# Shaping a minibinder for a glycoside hydrolase

A tryptophan on a loop is the most distinctive residue of this site on a glycoside hydrolase family protein from Enterobacterales. The rest of the site is mostly helical, and an 83-residue minibinder meets it with its second and third helices. All structures and binding changes here are a model's predictions, not experimental observations.

Target: TQQQVDILVKVPFDDKTKASLYSFTFNVGTSAFARSTLLKKLNAGDQYGACEEMKRWVYAGGSVWRGLVSRRDAESALCHGNL

Starting binder: MSKEEKKIKKEKKKKLKILKKELKKKAKKKGLSHLKLSSSIRQFYFRIFKSILEDLEEAIEKNDFEIMEKSAIEALKFLKIMA

Here is the predicted structure of the unmutated complex.
């Protein structure tokens, strides 16, 4: 997972952003990450927008899950440098 | 669903409930032992681990066996990462 994230991200990113993206991609899968608007925004230099895109990924089996909401909030916060 | 399939799912759910209890106990123990990590990264990993346990608990409530298995596997992987 870490190797795939490092290959796909074409901009510099710090250790907090790395931990956030590794956790996110570990959960949603590298294929979903590779196709994501999150990755497109990140590679376009829009890190704020990329960190916000994480919050959308809260569905499993067609419904919102409490654990995914909590996880995305933590991942977004660390991505923003706020944790 | 066949009689055998119902029995197998009932046994799996019982095992995953036991695993959930063990993982919650380890989460309390690991929280005390993570003084070596940076404050931000330590807080992040604990928030992620707790969120995965929330998903496992909700999956047990909903009888969602796919998410039960995914959440249990991911929780075990995160426990290893935090070790």
């Amino acid at each position: 997972t870490q190797q795939q994230v490092d290959i796909l991200v074409k901009v510099p990113f710090d250790d907090k952003t790395k931990a956030s993206l590794y956790s996110f991609t570990f959960n949603v899968g590298t294929s979903a990450f590779a196709r994501s608007t999150l990755l497109k925004k990140l590679n376009a230099g829009d890190q704020y927008g990329a960190c916000e895109e994480m919050k959308r990924w809260v569905y499993a089996g067609g419904s919102v899950w409490r654990g995914l909401v909590s996880r995305r909030d933590a991942e977004s916060a660390l991505c923003h440098g706020n944790l | 669903m066949s009689k055998e399939e119902k029995k197998i799912k009932k046994e799996k759910k019982k095992k995953l409930k036991i695993l959930k209890k063990e993982l919650k106990k380890k989460a309390k123990k690991k929280g005390l032992s993570h003084l070596k990590l940076s404050s931000s990264i330590r807080q992040f990993y604990f928030r992620i681990f707790k969120s995965i346990l929330e998903d496992l608990e909700e999956a047990i409530e909903k009888n969602d066996f796919e998410i039960m298995e995914k959440s249990a596997i991911e929780a075990l992987k995160f426990l290893k990462i935090m070790a």

Each variant is compared with the baseline, the best design up to that point.

## 1. What do Ile41Phe, Glu58Asn and Ala59Glu do in helix 2?

Predicted affinity is lower. Phe41 reaches the target's Asp15, Lys16 and Ala19, where isoleucine only grazes Ala19, and Glu59 stays against the target's Trp65. But the shorter, neutral Asn58 gives up Trp65, along with a salt bridge and backbone hydrogen bond to the target's Arg66. These losses may outweigh the added contact.

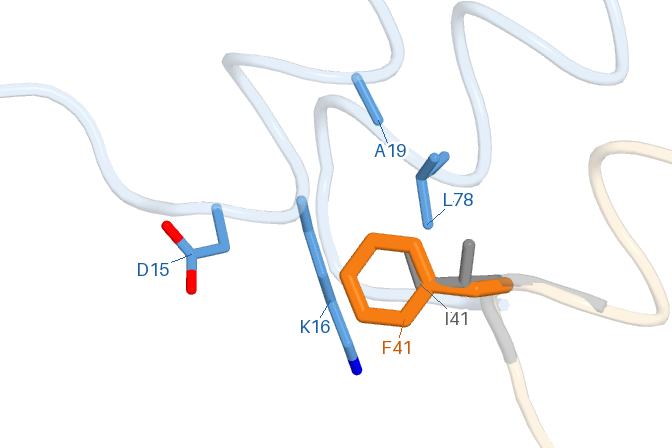
Ile41Phe near the target's Asp15, Lys16 and Ala19, with the old side chain gray, the new one orange and target residues blue. Here and below, any dashes link polar atoms that lie close in one sampled model; the text follows the consensus of the predictions, so the two can differ.

## 2. How do Arg47Gln, Ala59Gln and Phe78Ala fare?

They bring a large predicted loss. Both glutamines keep their positions' contacts, but alanine cannot cover the target's Ser23 and Phe26 as the helix 3 phenylalanine does. The binder's Asp55 also loses its hydrogen bonds to the backbone of the target's Gly67 and Leu68. Either loss could contribute, despite new polar contacts nearby.

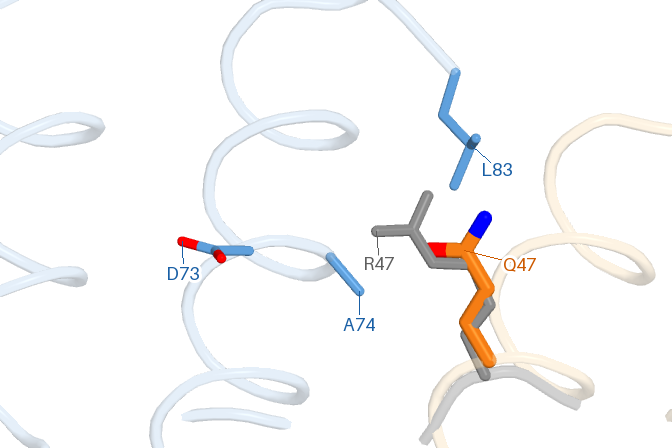
Arg47Gln beside the target's Asp73, Ala74 and Leu83.

## 3. What about Asp64Ala, in the loop after helix 2?

Predicted affinity is essentially unchanged. Alanine rests against the target's Trp65, which aspartate only brushes, while the binder's Phe78 slips off the target's Phe26.

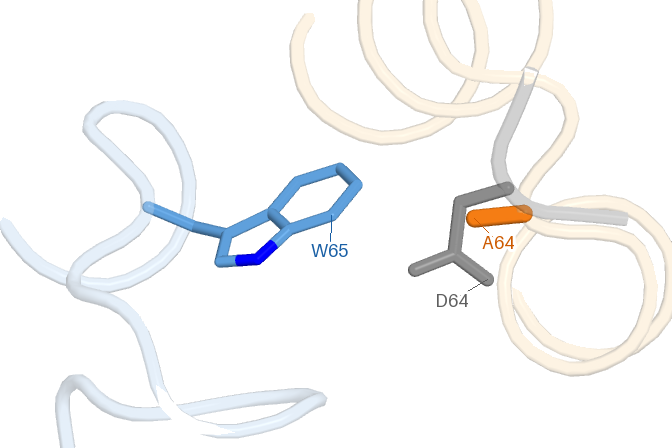
Asp64Ala next to the target's Trp65.

## 4. Does Lys62Leu change anything?

Predicted affinity stays about level. Both side chains lie against the target's Trp65, suggesting that lysine's hydrocarbon stem already supplies what leucine offers.

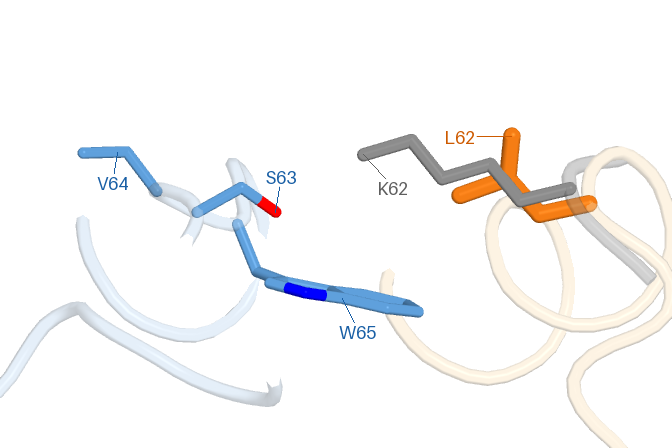
Lys62Leu with the target's Ser63, Val64 and Trp65.

## 5. What follows from Ile48Val, Ser51Gly and Leu56Phe?

This variant is expected to be a stronger binder and becomes the baseline. Val48 keeps the target's Arg71 but leaves Glu75, and Gly51 lets go of the target's Ser70 and Arg71. Position 56 makes no lasting target contact before or after. Smaller side chains might let helix 2 settle more comfortably, or Phe56 might support the fold, but the contacts alone do not explain the gain.

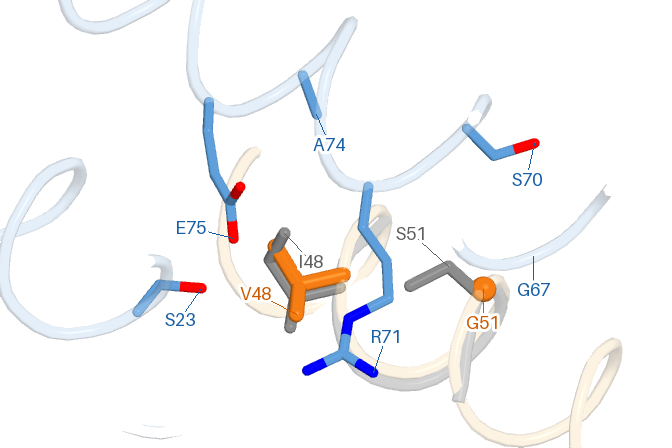
Ile48Val and Ser51Gly facing the target's Ser70, Arg71 and Glu75.

## 6. What happens with Phe44Gln, Arg47Leu and Glu74Trp?

Predicted affinity is far lower, and the model cannot place the binder reliably. In the baseline, Phe44 nestles among the target's Ala19, Ser20, Ser23, Ala74, Glu75, Leu78 and Leu83, while Arg47 touches Ala74. The binder's Glu74 forms a hydrogen bond with the target's Asn27 and a salt bridge with Arg71. Losing an aromatic anchor and a charge pair together is a plausible cause.

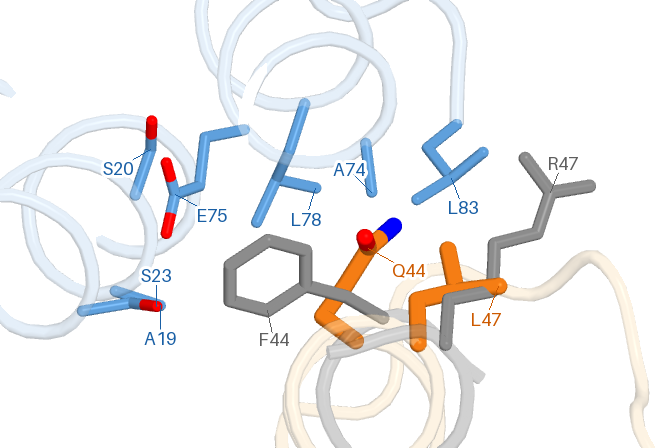
Phe44Gln and Arg47Leu, laid onto the earlier design's pose, among target residues including Ala19, Ala74 and Leu83.

## 7. And with Phe44Leu, Asp55Ala and Glu74Arg?

The predicted loss is again large, with no dependable binding arrangement. Leucine is hydrophobic but lacks phenylalanine's broad face, and alanine cannot replace Asp55's hydrogen bond to the backbone of the target's Gly67. Arginine puts a positive charge where glutamate pairs with the target's Arg71. Any of these could be responsible.

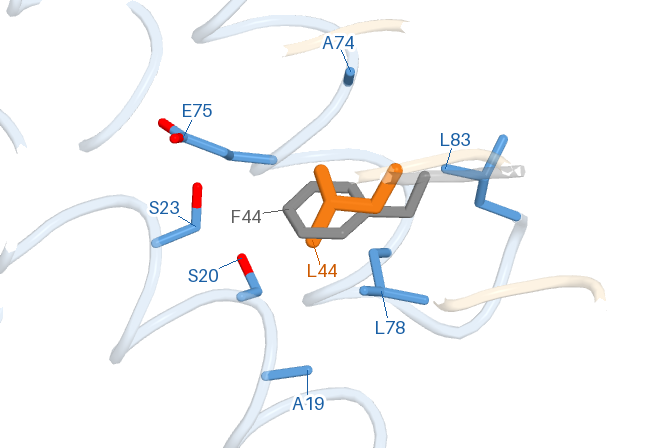
Phe44Leu amid target residues including Ala19, Ser23, Leu78 and Leu83.

## 8. Where do Asp55Gly, Glu58Met and Ala59Gly lead?

This variant is expected to be a much weaker binder. Met58 keeps contact with the target's Trp65, but both glycines only skim it, and the hydrogen bond from position 55 to the target's Gly67 disappears. Adding glycines may also loosen helix 2.

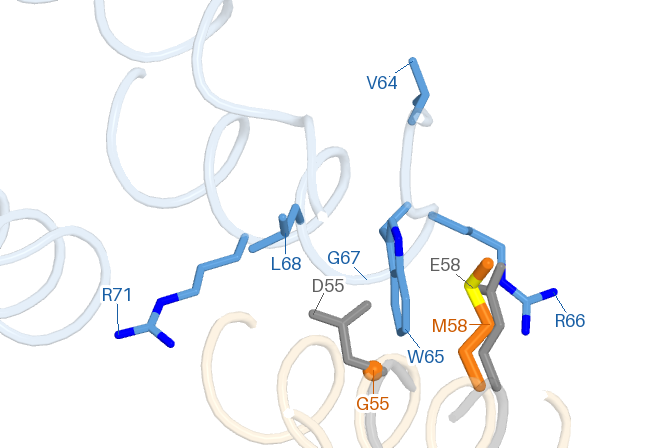
Asp55Gly and Glu58Met along the target's Trp65, Arg66 and Gly67.

## 9. What is the effect of Phe44Tyr, Arg47Met and Glu74Gln?

Predicted affinity is much lower, and the binder's placement is uncertain. Tyrosine adds a hydroxyl to a closely surrounded ring, while glutamine lacks the charge to pair with the target's Arg71. Even these conservative swaps may matter, although positions 44 and 74 always change together, so their effects cannot be separated.

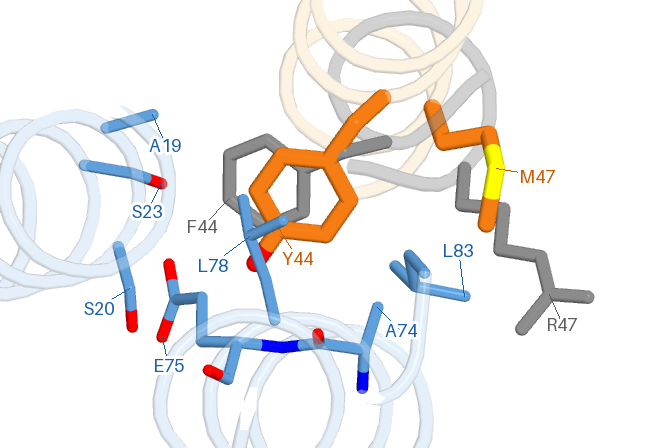
Phe44Tyr and Arg47Met with target residues including Ser23, Ala74 and Leu83.

## 10. How does the binder respond to Ile52Leu, Asp55His and Asp64Tyr?

The result is a predicted loss. The binder shifts, Leu52 leaves the target's Arg71, and His55 lies along the target's Trp65, Arg66 and Gly67 without aspartate's hydrogen bond. Tyr64 gains contact with the target's Ala60 and Trp65, but this apparently does not compensate.

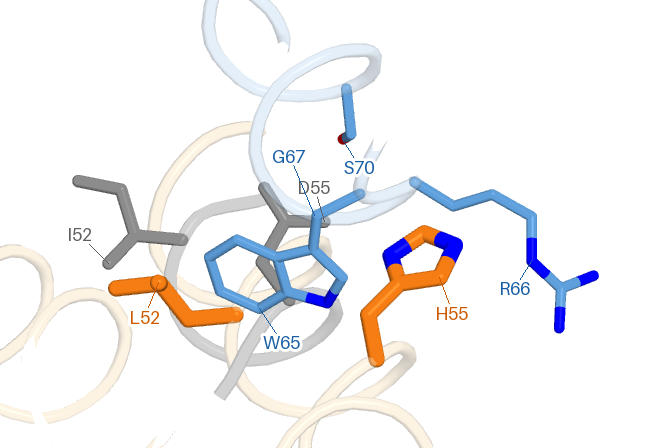
Asp55His and Ile52Leu, with the old binder laid onto the new pose, near the target's Trp65, Arg66, Gly67 and Ser70.

## 11. What does Asp64His do alone?

Predicted affinity hardly moves. Like alanine, histidine makes fuller contact with the target's Trp65 than aspartate does, so extra contact from this loop position seems to count for little.

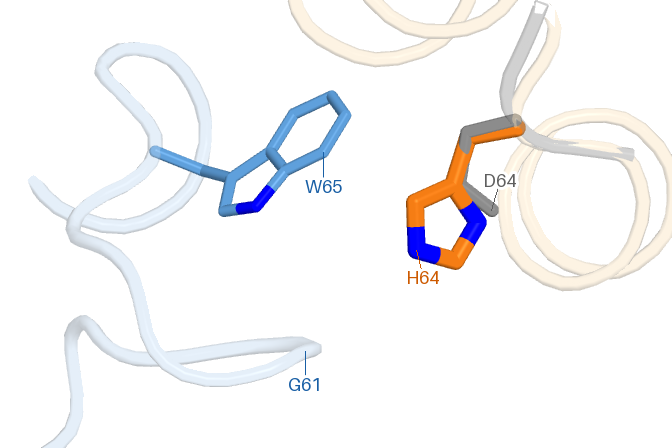
Asp64His beside the target's Gly61 and Trp65.

## 12. What comes of Ser40Pro, Arg47Leu and Ala83Gln?

They give a predicted gain and are carried forward. Pro40 gives up serine's hydrogen bond to the backbone of the target's Leu83, but still touches that residue and adds Lys16. Leu47 extends arginine's contact with the target's Ala74 to Leu83, while the binder's Gln83, like the alanine before it, has no regular target partner. Better nonpolar coverage around the target's Leu83 is a likely reason, though no mutation is isolated.

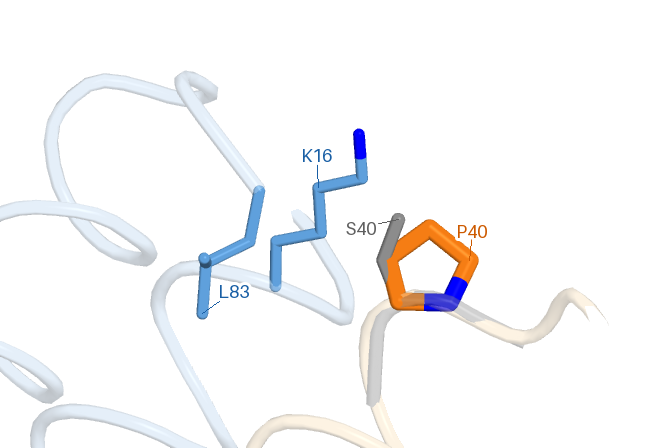
Ser40Pro with the target's Lys16 and Leu83.

## 13. Does Lys12Tyr, in helix 1, matter?

Predicted affinity is higher, making this the new baseline. Neither residue makes a sustained contact with the target. The interface offers no explanation, though an effect on the binder's own fold is possible.

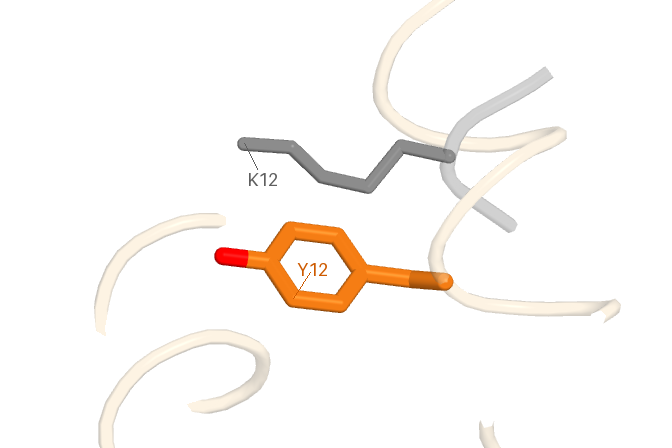
Lys12Tyr, with the old binder laid onto the new pose and no target residue near enough to draw.

## 14. Does Lys24Leu, in the same helix, matter?

There is no clear predicted change. This position also stays off the target, so trading charge for a hydrophobic side chain adds no contact.

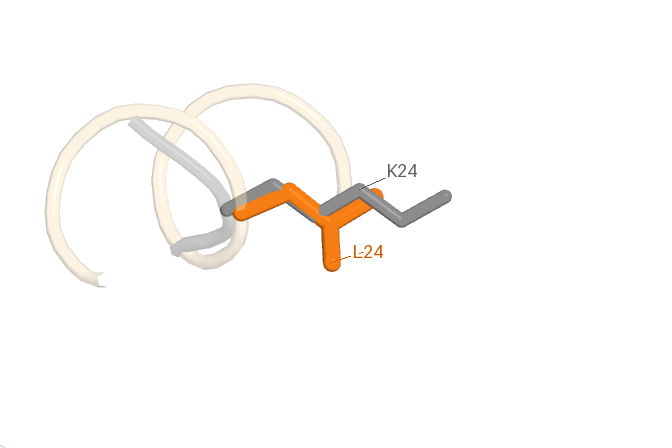
Lys24Leu, with no target residue near enough to draw.

## 15. How do Leu47Ala, Lys62Glu and Ile67Phe turn out?

Together they cause a large predicted loss. Ala47 loses the target's Leu83 and scarcely reaches Ala74, while Glu62 comes away from the target's Trp65. Phe67 keeps Trp65 and adds the target's Ala60, which apparently cannot offset the thinner coverage elsewhere.

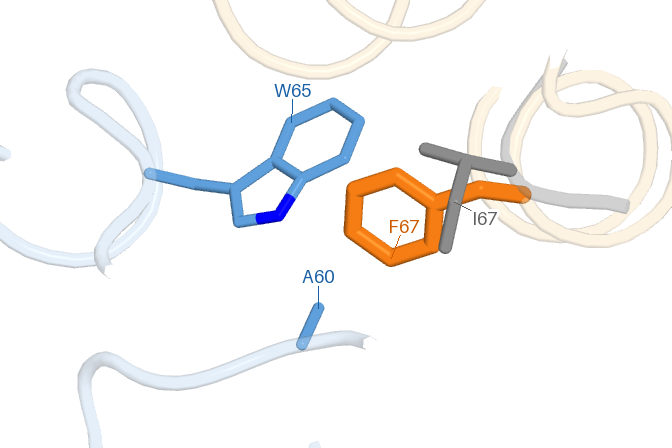
Ile67Phe beside the target's Ala60 and Trp65.

## 16. What about Leu47Phe, Ala59Val and Lys77Pro?

A much weaker binder is expected. Despite its size, Phe47 only grazes the target's Ala74 and Leu83, while Val59 stays on the target's Trp65. Pro77 loses the target's Phe26, as does the binder's Phe78, and the binder's Lys70 drops its hydrogen bond to the target's Asn27. Proline may be distorting helix 3.

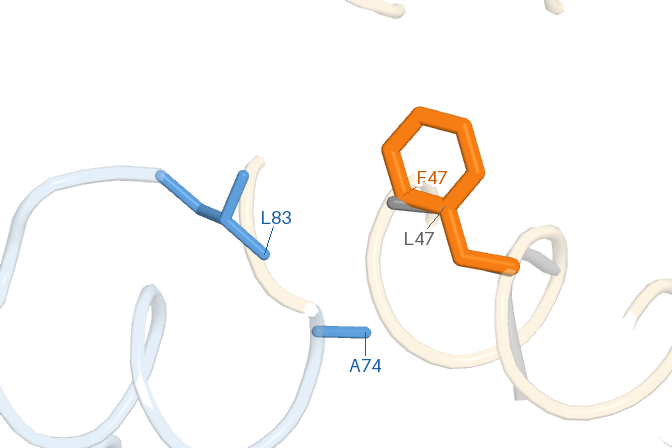
Leu47Phe near the target's Ala74 and Leu83.

## 17. What does Leu76Ala do in helix 3?

Predicted affinity is about the same, so the baseline stands. Neither side chain engages the target, and leucine's bulk appears dispensable here.

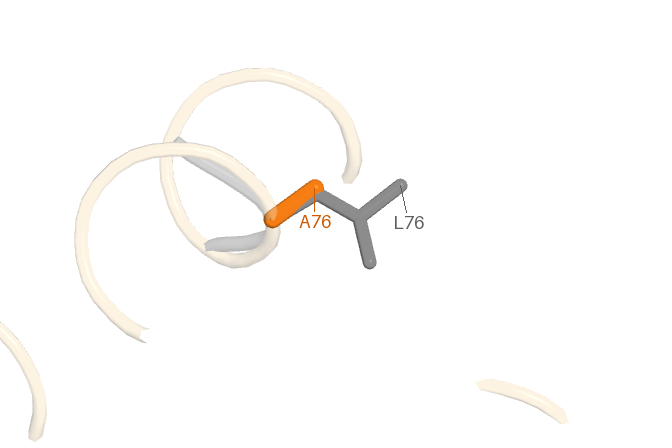
Leu76Ala, with no target residue close enough to show.

## What does this target want from a binder?

The best design is variant 13, carrying Lys12Tyr, Ser40Pro, Arg47Leu, Ile48Val, Ser51Gly, Leu56Phe and Ala83Gln. Its predicted affinity is far higher than the starting binder's, and its interface is modelled with confidence.

Final binder: MSKEEKKIKKEYKKKLKILKKELKKKAKKKGLSHLKLSSPIRQFYFLVFKGILEDFEEAIEKNDFEIMEKSAIEALKFLKIMQ

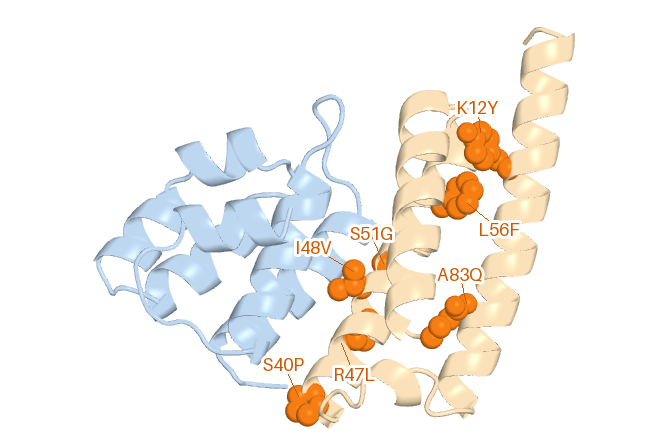
The final complex, with the target pale blue, the binder pale orange and side chains that differ from the start as orange spheres.

The predictions favor phenylalanine at binder position 44, set between the target's helices, with nonpolar Pro40 and medium-sized Leu47 around the target's Leu83. Small residues at binder positions 48 and 51 fit too. The target's Trp65 is best met by hydrocarbon surface from binder positions 58, 59, 62 and 67, with lysine or leucine serving at 62. Its Phe26 is covered by the binder's Lys77 and Phe78.

The favored polar anchors are both acidic: the binder's Asp55 bonds to the backbone of the target's Gly67 and Leu68, and the binder's Glu74 meets the target's Asn27 and Arg71.

The predictions argue against replacing the binder's Phe44, Asp55, Glu74 or Phe78, putting proline inside helix 3, or placing glycines against the target's Trp65, although each warning comes from mutations made in combination. More contact is not enough in itself: added bulk at binder positions 41, 64 and 67 reaches more of the target, yet none of those variants brings a predicted gain.